Side-chain choices in a minibinder against a YHS domain protein

The target was a YHS domain protein from Pseudomonadota.

Target sequence: MSNRFWAIPFLLVCAAVTQTAFALDPVYSDPSGKAIWGYDPLSYFAGEPEEGKEELSHQWNGAVWHFISEENRQAFIKEPERYAPQYGGYCAWAVSQGYTASTDPHAWNITDGRLYLNYSRSVALRWKIDKATNIEKADNNWPSLSQ

Starting binder sequence: SEEAKKELRALAEEYIEKLKAGESMDELMKIFEDFFFKAEDIAEKGGLSHAFTFAVVDKVDNVFYALLIEEIKKAAQ

Predicted complex (target, then binder):
Amino acid sequence: MSNRFWAIPFLLVCAAVTQTAFALDPVYSDPSGKAIWGYDPLSYFAGEPEEGKEELSHQWNGAVWHFISEENRQAFIKEPERYAPQYGGYCAWAVSQGYTASTDPHAWNITDGRLYLNYSRSVALRWKIDKATNIEKADNNWPSLSQ
Amino acid sequence: SEEAKKELRALAEEYIEKLKAGESMDELMKIFEDFFFKAEDIAEKGGLSHAFTFAVVDKVDNVFYALLIEEIKKAAQ
């Protein structure tokens, strides 16, 4: 799998061929291509983040996902969008403000059965203070940011 | 590079002092946002490892966290 993120919109191409530049990667991934720095997305729903195992992996939506058990891996494969972090795993606060940023696997929150990640634990704390508004803003912003 | 490491550490020290002077949750958040944009730029241009970058950012975040908790306590009074 190629993790090519560079897209250059440039004026040089004013001709009829105006295909869009490469979009934002659909899932935020670390330099080795792992979603959530290799943390198991289902572990959050069990109560705390846990690092997955390299030998228990699945490729989905352009990233490599690691799991702590075959059970978790199979649950994700069956319903990946249920367990994947919202906004592709980019910072929920940043998306609410109209931009994207990296995330810390320990800066997490489960709200209404959905996983949200943030840049740091402090950003997650600030995000929670006005959580409903921030989720609404991010839901509105994400379609444009992700295209 | 060693130059980028020095630059990132200096940025962290500068922004810890800016955070201590912040007077509201919104101001603290803006200061921290300014910090992480600059920190990510230094790390990218200087080829810094994610482990090193996280460690420096974490120092600033610990200060931010403590100050944010203080602001929450004030709002609850």

All structures were generated by a model, and all effects on binding were predicted from them rather than measured.

The first design carried Phe36→Val in the binder's second helix, where the phenylalanine had rested against the target's Tyr99 and Tyr119. It ranked far higher than the start and became the working design. Valine touched only Tyr119, and the binder's Glu33 and Asp61 lost some packing against the target's Trp93 and Ser120, respectively. Lost contacts did not explain the gain, but the large ring may have crowded a space better suited to a small hydrophobic group.

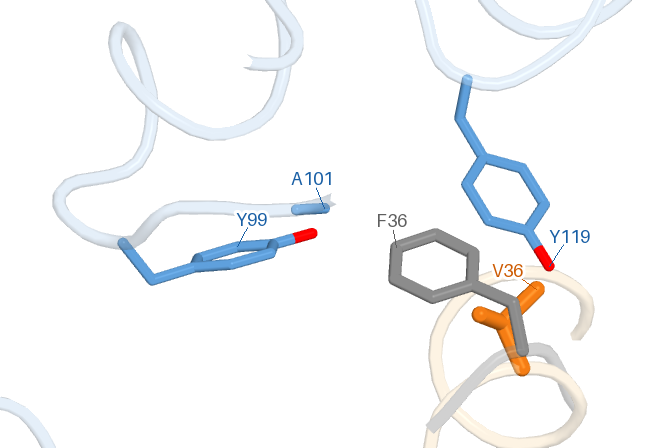
Phe36→Val beside target Tyr99, Ala101 and Tyr119, with the old side chain in gray, the new one in orange and target residues in blue. The close-ups each come from a single predicted structure, whose polar contacts are dashed; the text follows the consensus of the predictions, so the two can differ.

Leu68→Arg, in the third helix, replaced a leucine that lay against the target's Ser122 and Leu125. The predicted effect was strongly negative, and leucine stayed. The variant could not be placed reliably on the target. A long, charged side chain was probably a poor partner for Leu125, and the target's nearby Arg126 may have repelled it.

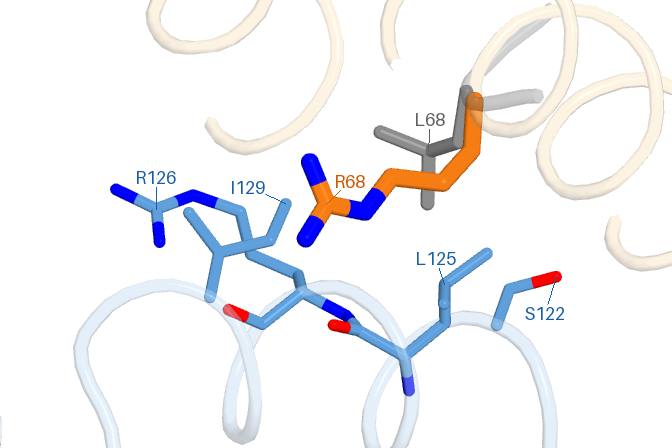
Leu68→Arg laid onto the earlier design's pose, with target Ser122, Leu125, Arg126 and Ile129.

Met25→Leu changed a second-helix residue in contact with the target's Ile129. The ranking hardly moved, so methionine was retained. Leucine reached the same isoleucine, which suggested that either nonpolar side chain could cover this spot.

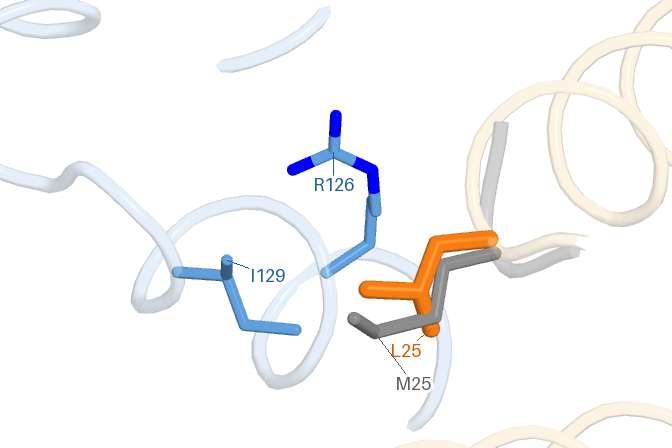
Met25→Leu near target Arg126 and Ile129.

His50→Val removed a third-helix histidine that touched the target's Pro31 in the working design. This mutation was predicted to impair binding severely and was dropped. No dependable bound arrangement emerged. Valine may have been too short to reach the surface that the flat histidine ring had met, and it also lacked the ring's polar atoms.

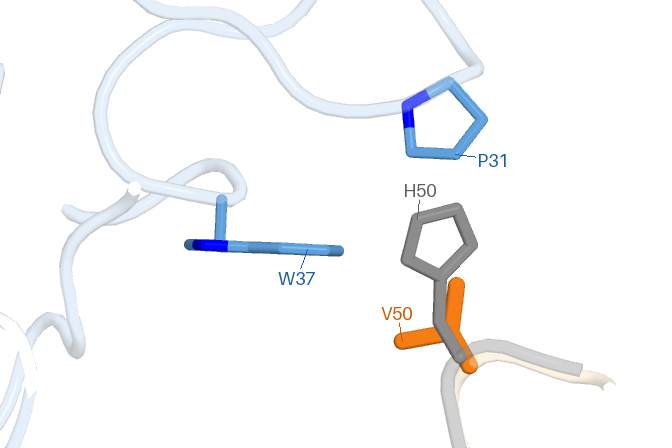
His50→Val superimposed on the earlier design's pose, with target Pro31 and Trp37.

In the second helix, Glu40→Leu replaced a glutamate that was hydrogen-bonded to the target's Tyr119. The design ranked far lower than the working design, which kept Glu40. Leucine made no consistent contact with the target. Its side chain could not accept a hydrogen bond from a tyrosine hydroxyl, and losing that bond was the likely cost.

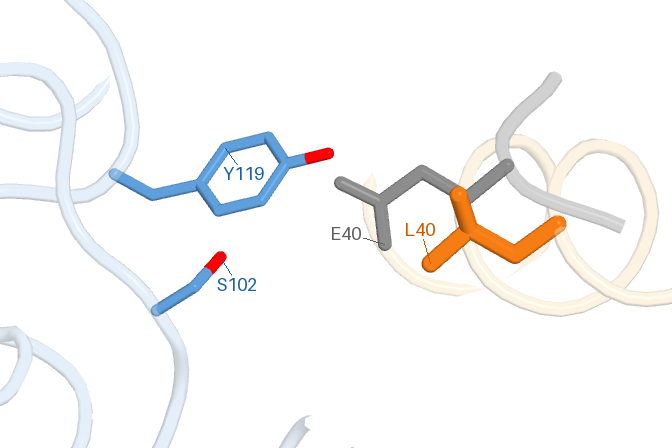
Glu40→Leu with target Ser102 and Tyr119.

Val36→Thr exchanged the valine lying against the target's Tyr119 for a residue of nearly the same shape. The predicted effect was large and negative, so valine remained. Threonine still touched Tyr119, while the binder's Met25 gained contact with target Arg126 and its Phe37 lost contact with target Tyr99. Swapping a methyl for a hydroxyl probably put a polar group where it was shielded from water without a good partner. Taken with the phenylalanine result, this suggested that the position needed to be both compact and nonpolar.

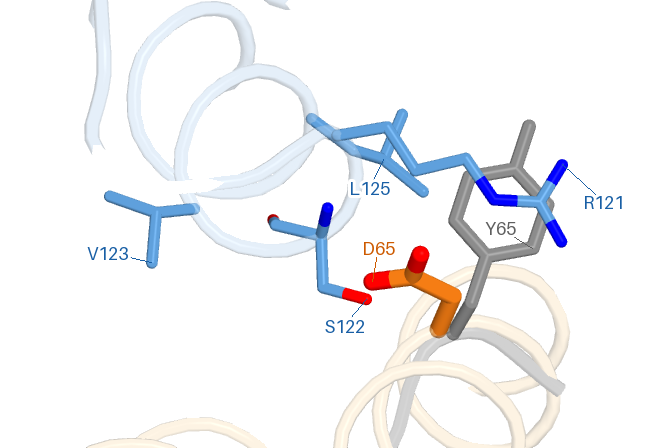
Val36→Thr beside target Tyr119.

Tyr65→Asp altered a third-helix residue that lay across the target's Arg121, Ser122 and Leu125 and shared a backbone hydrogen bond with Ser122. The design ranked much lower and was set aside. Its position on the target was too uncertain to assign contacts. Although Arg121 offered an opposite charge nearby, the short aspartate probably could not replace the broad packing surface of the aromatic ring.

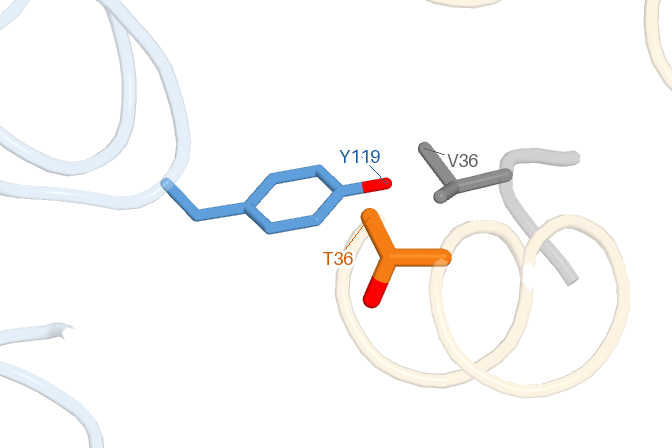
Tyr65→Asp laid onto the earlier design's pose, with target Arg121, Ser122, Val123 and Leu125.

Next door, Phe64→Glu put an acid in place of a ring that touched the target's Ser122. Predicted binding was essentially unchanged, and the working design kept phenylalanine. Glutamate also touched Ser122. The backbone hydrogen bonding around that serine was rearranged, with the binder's Asp61 trading one such bond for another and its Tyr65 losing its own. Position 64 apparently did not need a ring. The binder's Phe37 again lost contact with target Tyr99, making that loss an unlikely sole explanation for the earlier threonine result.

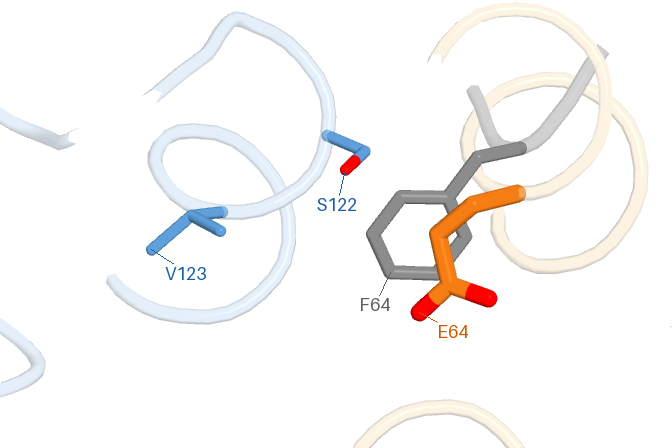
Phe64→Glu near target Ser122 and Val123.

Asp61→Leu replaced the third-helix aspartate that formed hydrogen bonds with the target's Ser120 and Ser122. It was predicted to impair binding greatly, and aspartate was kept. The modelled complex had no reliable arrangement. The serines probably needed a compact hydrogen-bond acceptor opposite them, a role that leucine's hydrocarbon side chain could not fill.

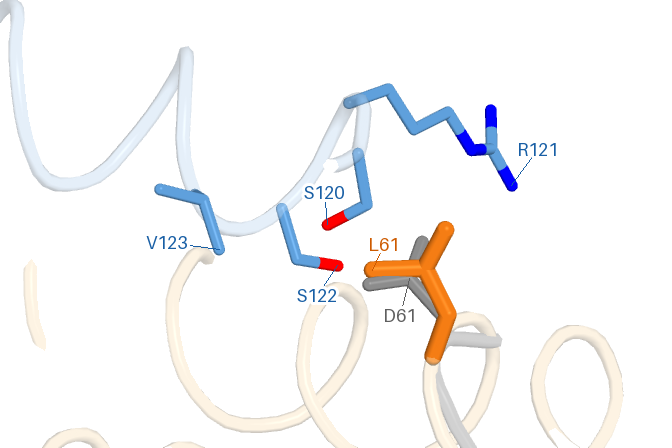
Asp61→Leu overlaid on the earlier design's pose, with target Ser120, Arg121, Ser122 and Val123.

Phe54→Lys, also in the third helix, changed a residue that leaned on the target's Trp37. The predicted effect was positive, and the working design now carried both Val36 and Lys54. Lysine formed a salt bridge with the target's Asp104 in place of the aromatic contact. The binder's Asp61 also packed against target Ser122 and gained a hydrogen bond to its backbone. The charge pair was the likely source of the gain, perhaps helped by the closer fit at the serine.

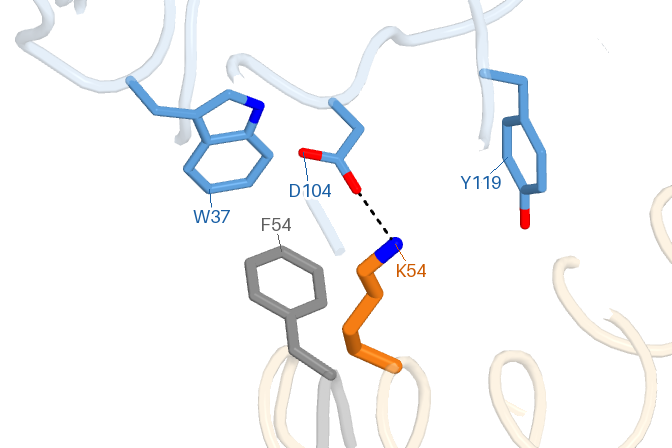
Phe54→Lys with target Trp37, Asp104 and Tyr119.

Met29→Tyr replaced a second-helix methionine nestled among the target's Trp93, Val123 and Arg126. This design ranked far below the new working design and was not carried forward. Tyrosine only grazed those residues, and the binder shifted on the target. Its Glu33 lost the hydrogen bond to Trp93, and its Asp61 lost packing against target Ser122. The rigid ring probably could not fit a space into which flexible methionine could bend.

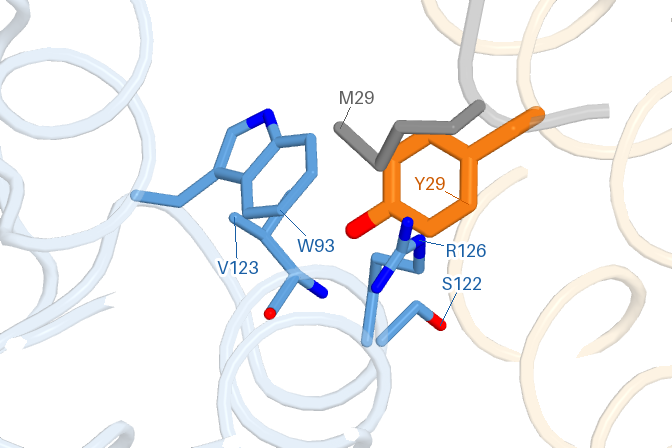
Met29→Tyr among target Trp93, Ser122, Val123 and Arg126.

Phe64→Leu returned to the ring beside the target's Ser122. The predicted effect was neutral, and phenylalanine stayed. Leucine preserved the contact, and the binder's Glu33 gained packing against target Tyr99. With aromatic, acidic and aliphatic residues all faring alike, position 64 seemed to place few demands on side-chain chemistry.

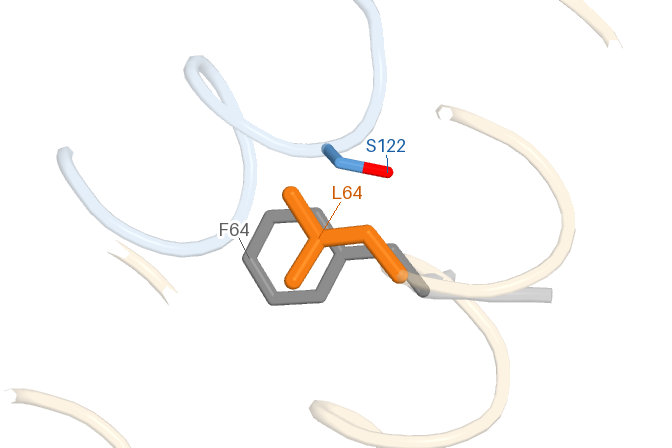
Phe64→Leu beside target Ser122.

Met25→Ile introduced a branched side chain where methionine touched the target's Ile129. The design ranked about level with the working design and was not adopted. Isoleucine reached both Arg126 and Ile129 on the target, while the binder's Leu68 lost contact with target Ser122. As with leucine at position 25, a hydrophobic residue of similar size appeared sufficient, whatever its branching.

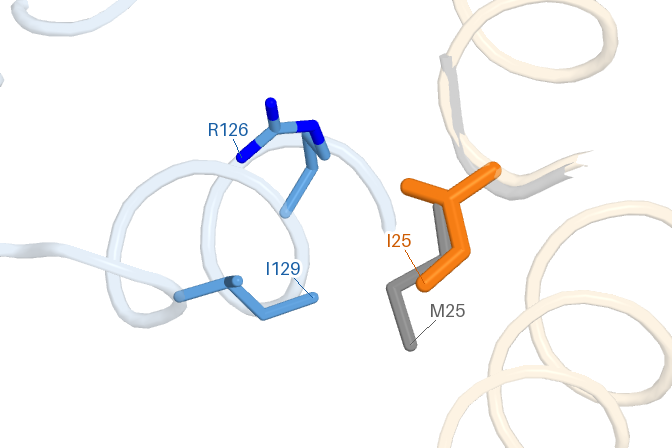
Met25→Ile with target Arg126 and Ile129.

Phe37→Met changed a second-helix residue that by then rested against the target's Trp6. It made no appreciable difference to predicted binding, so Phe37 remained. Methionine had no persistent partner on the target, which suggested that the contact with Trp6 had contributed little.

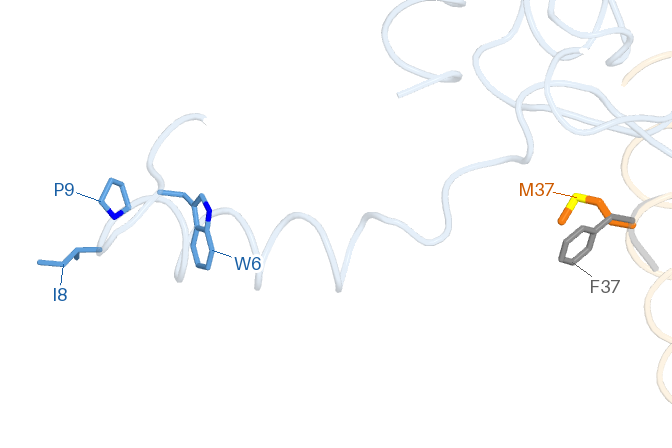
Phe37→Met near target Trp6, Ile8 and Pro9.

Lys54→Tyr replaced the lysine that formed the salt bridge with the target's Asp104. The design ranked lower, and lysine was retained. Tyrosine made a hydrogen bond to Asp104, but the binder's Asp61 lost its packing against target Ser122 and its recently gained bond to that residue's backbone. A neutral hydrogen bond apparently did not make up for the charge pair, consistent with both aromatic residues ranking below lysine here.

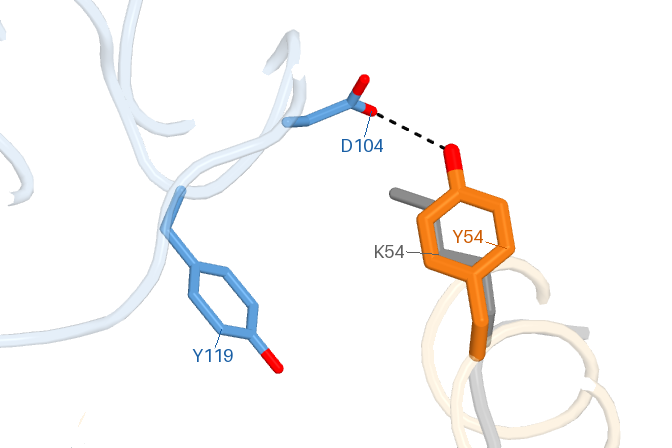
Lys54→Tyr with target Asp104 and Tyr119.

Glu44→His altered a second-helix residue that had no consistent contact with the target. The ranking stayed about the same, and glutamate was left in place. Histidine found no lasting partner either, so the position probably lay outside the effective interface.

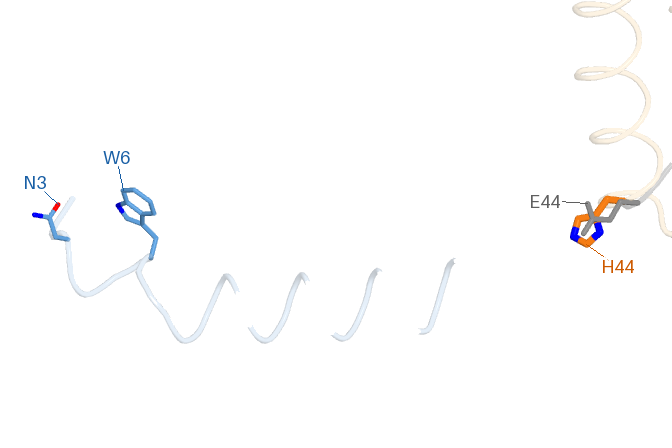
Glu44→His shown with target Asn3 and Trp6.

Ile69→Met changed a third-helix residue in contact with the target's Leu125. It was predicted neither to improve nor to impair binding appreciably, and isoleucine stayed. Methionine met the same leucine and presumably supplied comparable hydrophobic cover.

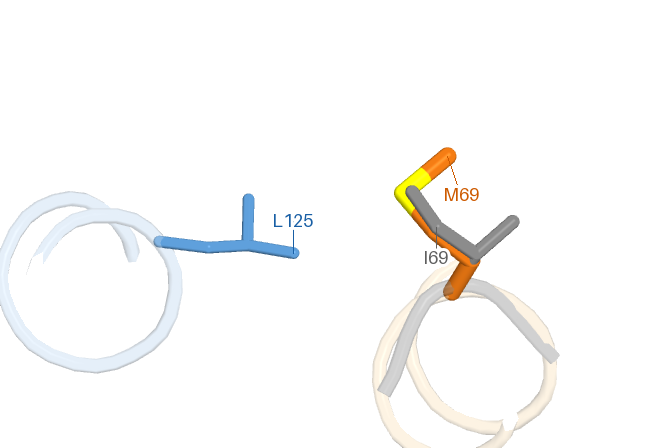
Ile69→Met beside target Leu125.

The best design overall carried Phe36→Val and Phe54→Lys. It ranked far higher than the start, and its interface was predicted with confidence.

Final binder sequence: SEEAKKELRALAEEYIEKLKAGESMDELMKIFEDFVFKAEDIAEKGGLSHAFTKAVVDKVDNVFYALLIEEIKKAAQ

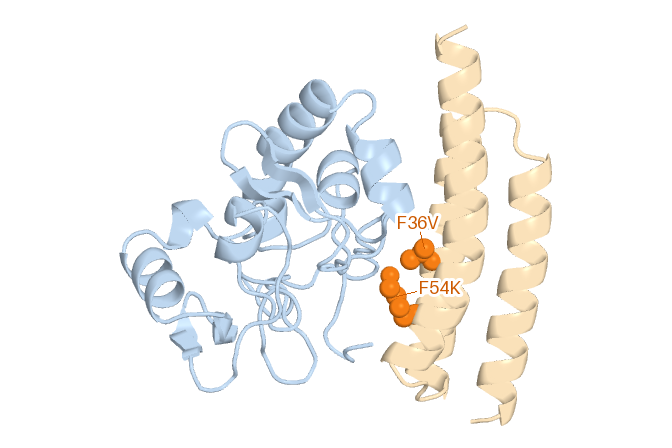
The whole final complex, with the target in pale blue, the binder in pale orange and the side chains that differ from the start, Val36 and Lys54, as orange spheres.

The predictions favored a binder with closely fitted nonpolar side chains on its second and third helices. These included a small hydrophobic residue at position 36 against target Tyr119 and a flexible methionine at 29 among target Trp93, Val123 and Arg126. The binder's Tyr65 and Leu68 covered the target helix around Ser122 and Leu125. The favored polar partners were Asp61 for target Ser120 and Ser122, Glu40 for target Tyr119, and a positive Lys54 for target Asp104. Histidine was also preferred to valine at 50, where it touched target Trp37 in the final complex.

Binder positions 25 and 69 accepted the other hydrophobic residues tried, and 37, 44 and 64 tolerated their substitutions too. The binder's Asp26, Phe32, Glu33, Val57 and Ile72 made contacts but were never varied, so their importance remained untested. The predictions argued against aromatic rings at 29, 36 and 54, a hydroxyl at 36, charged replacements for the packing residues at 65 and 68, and purely hydrocarbon side chains in place of the polar ones at 40, 50 and 61.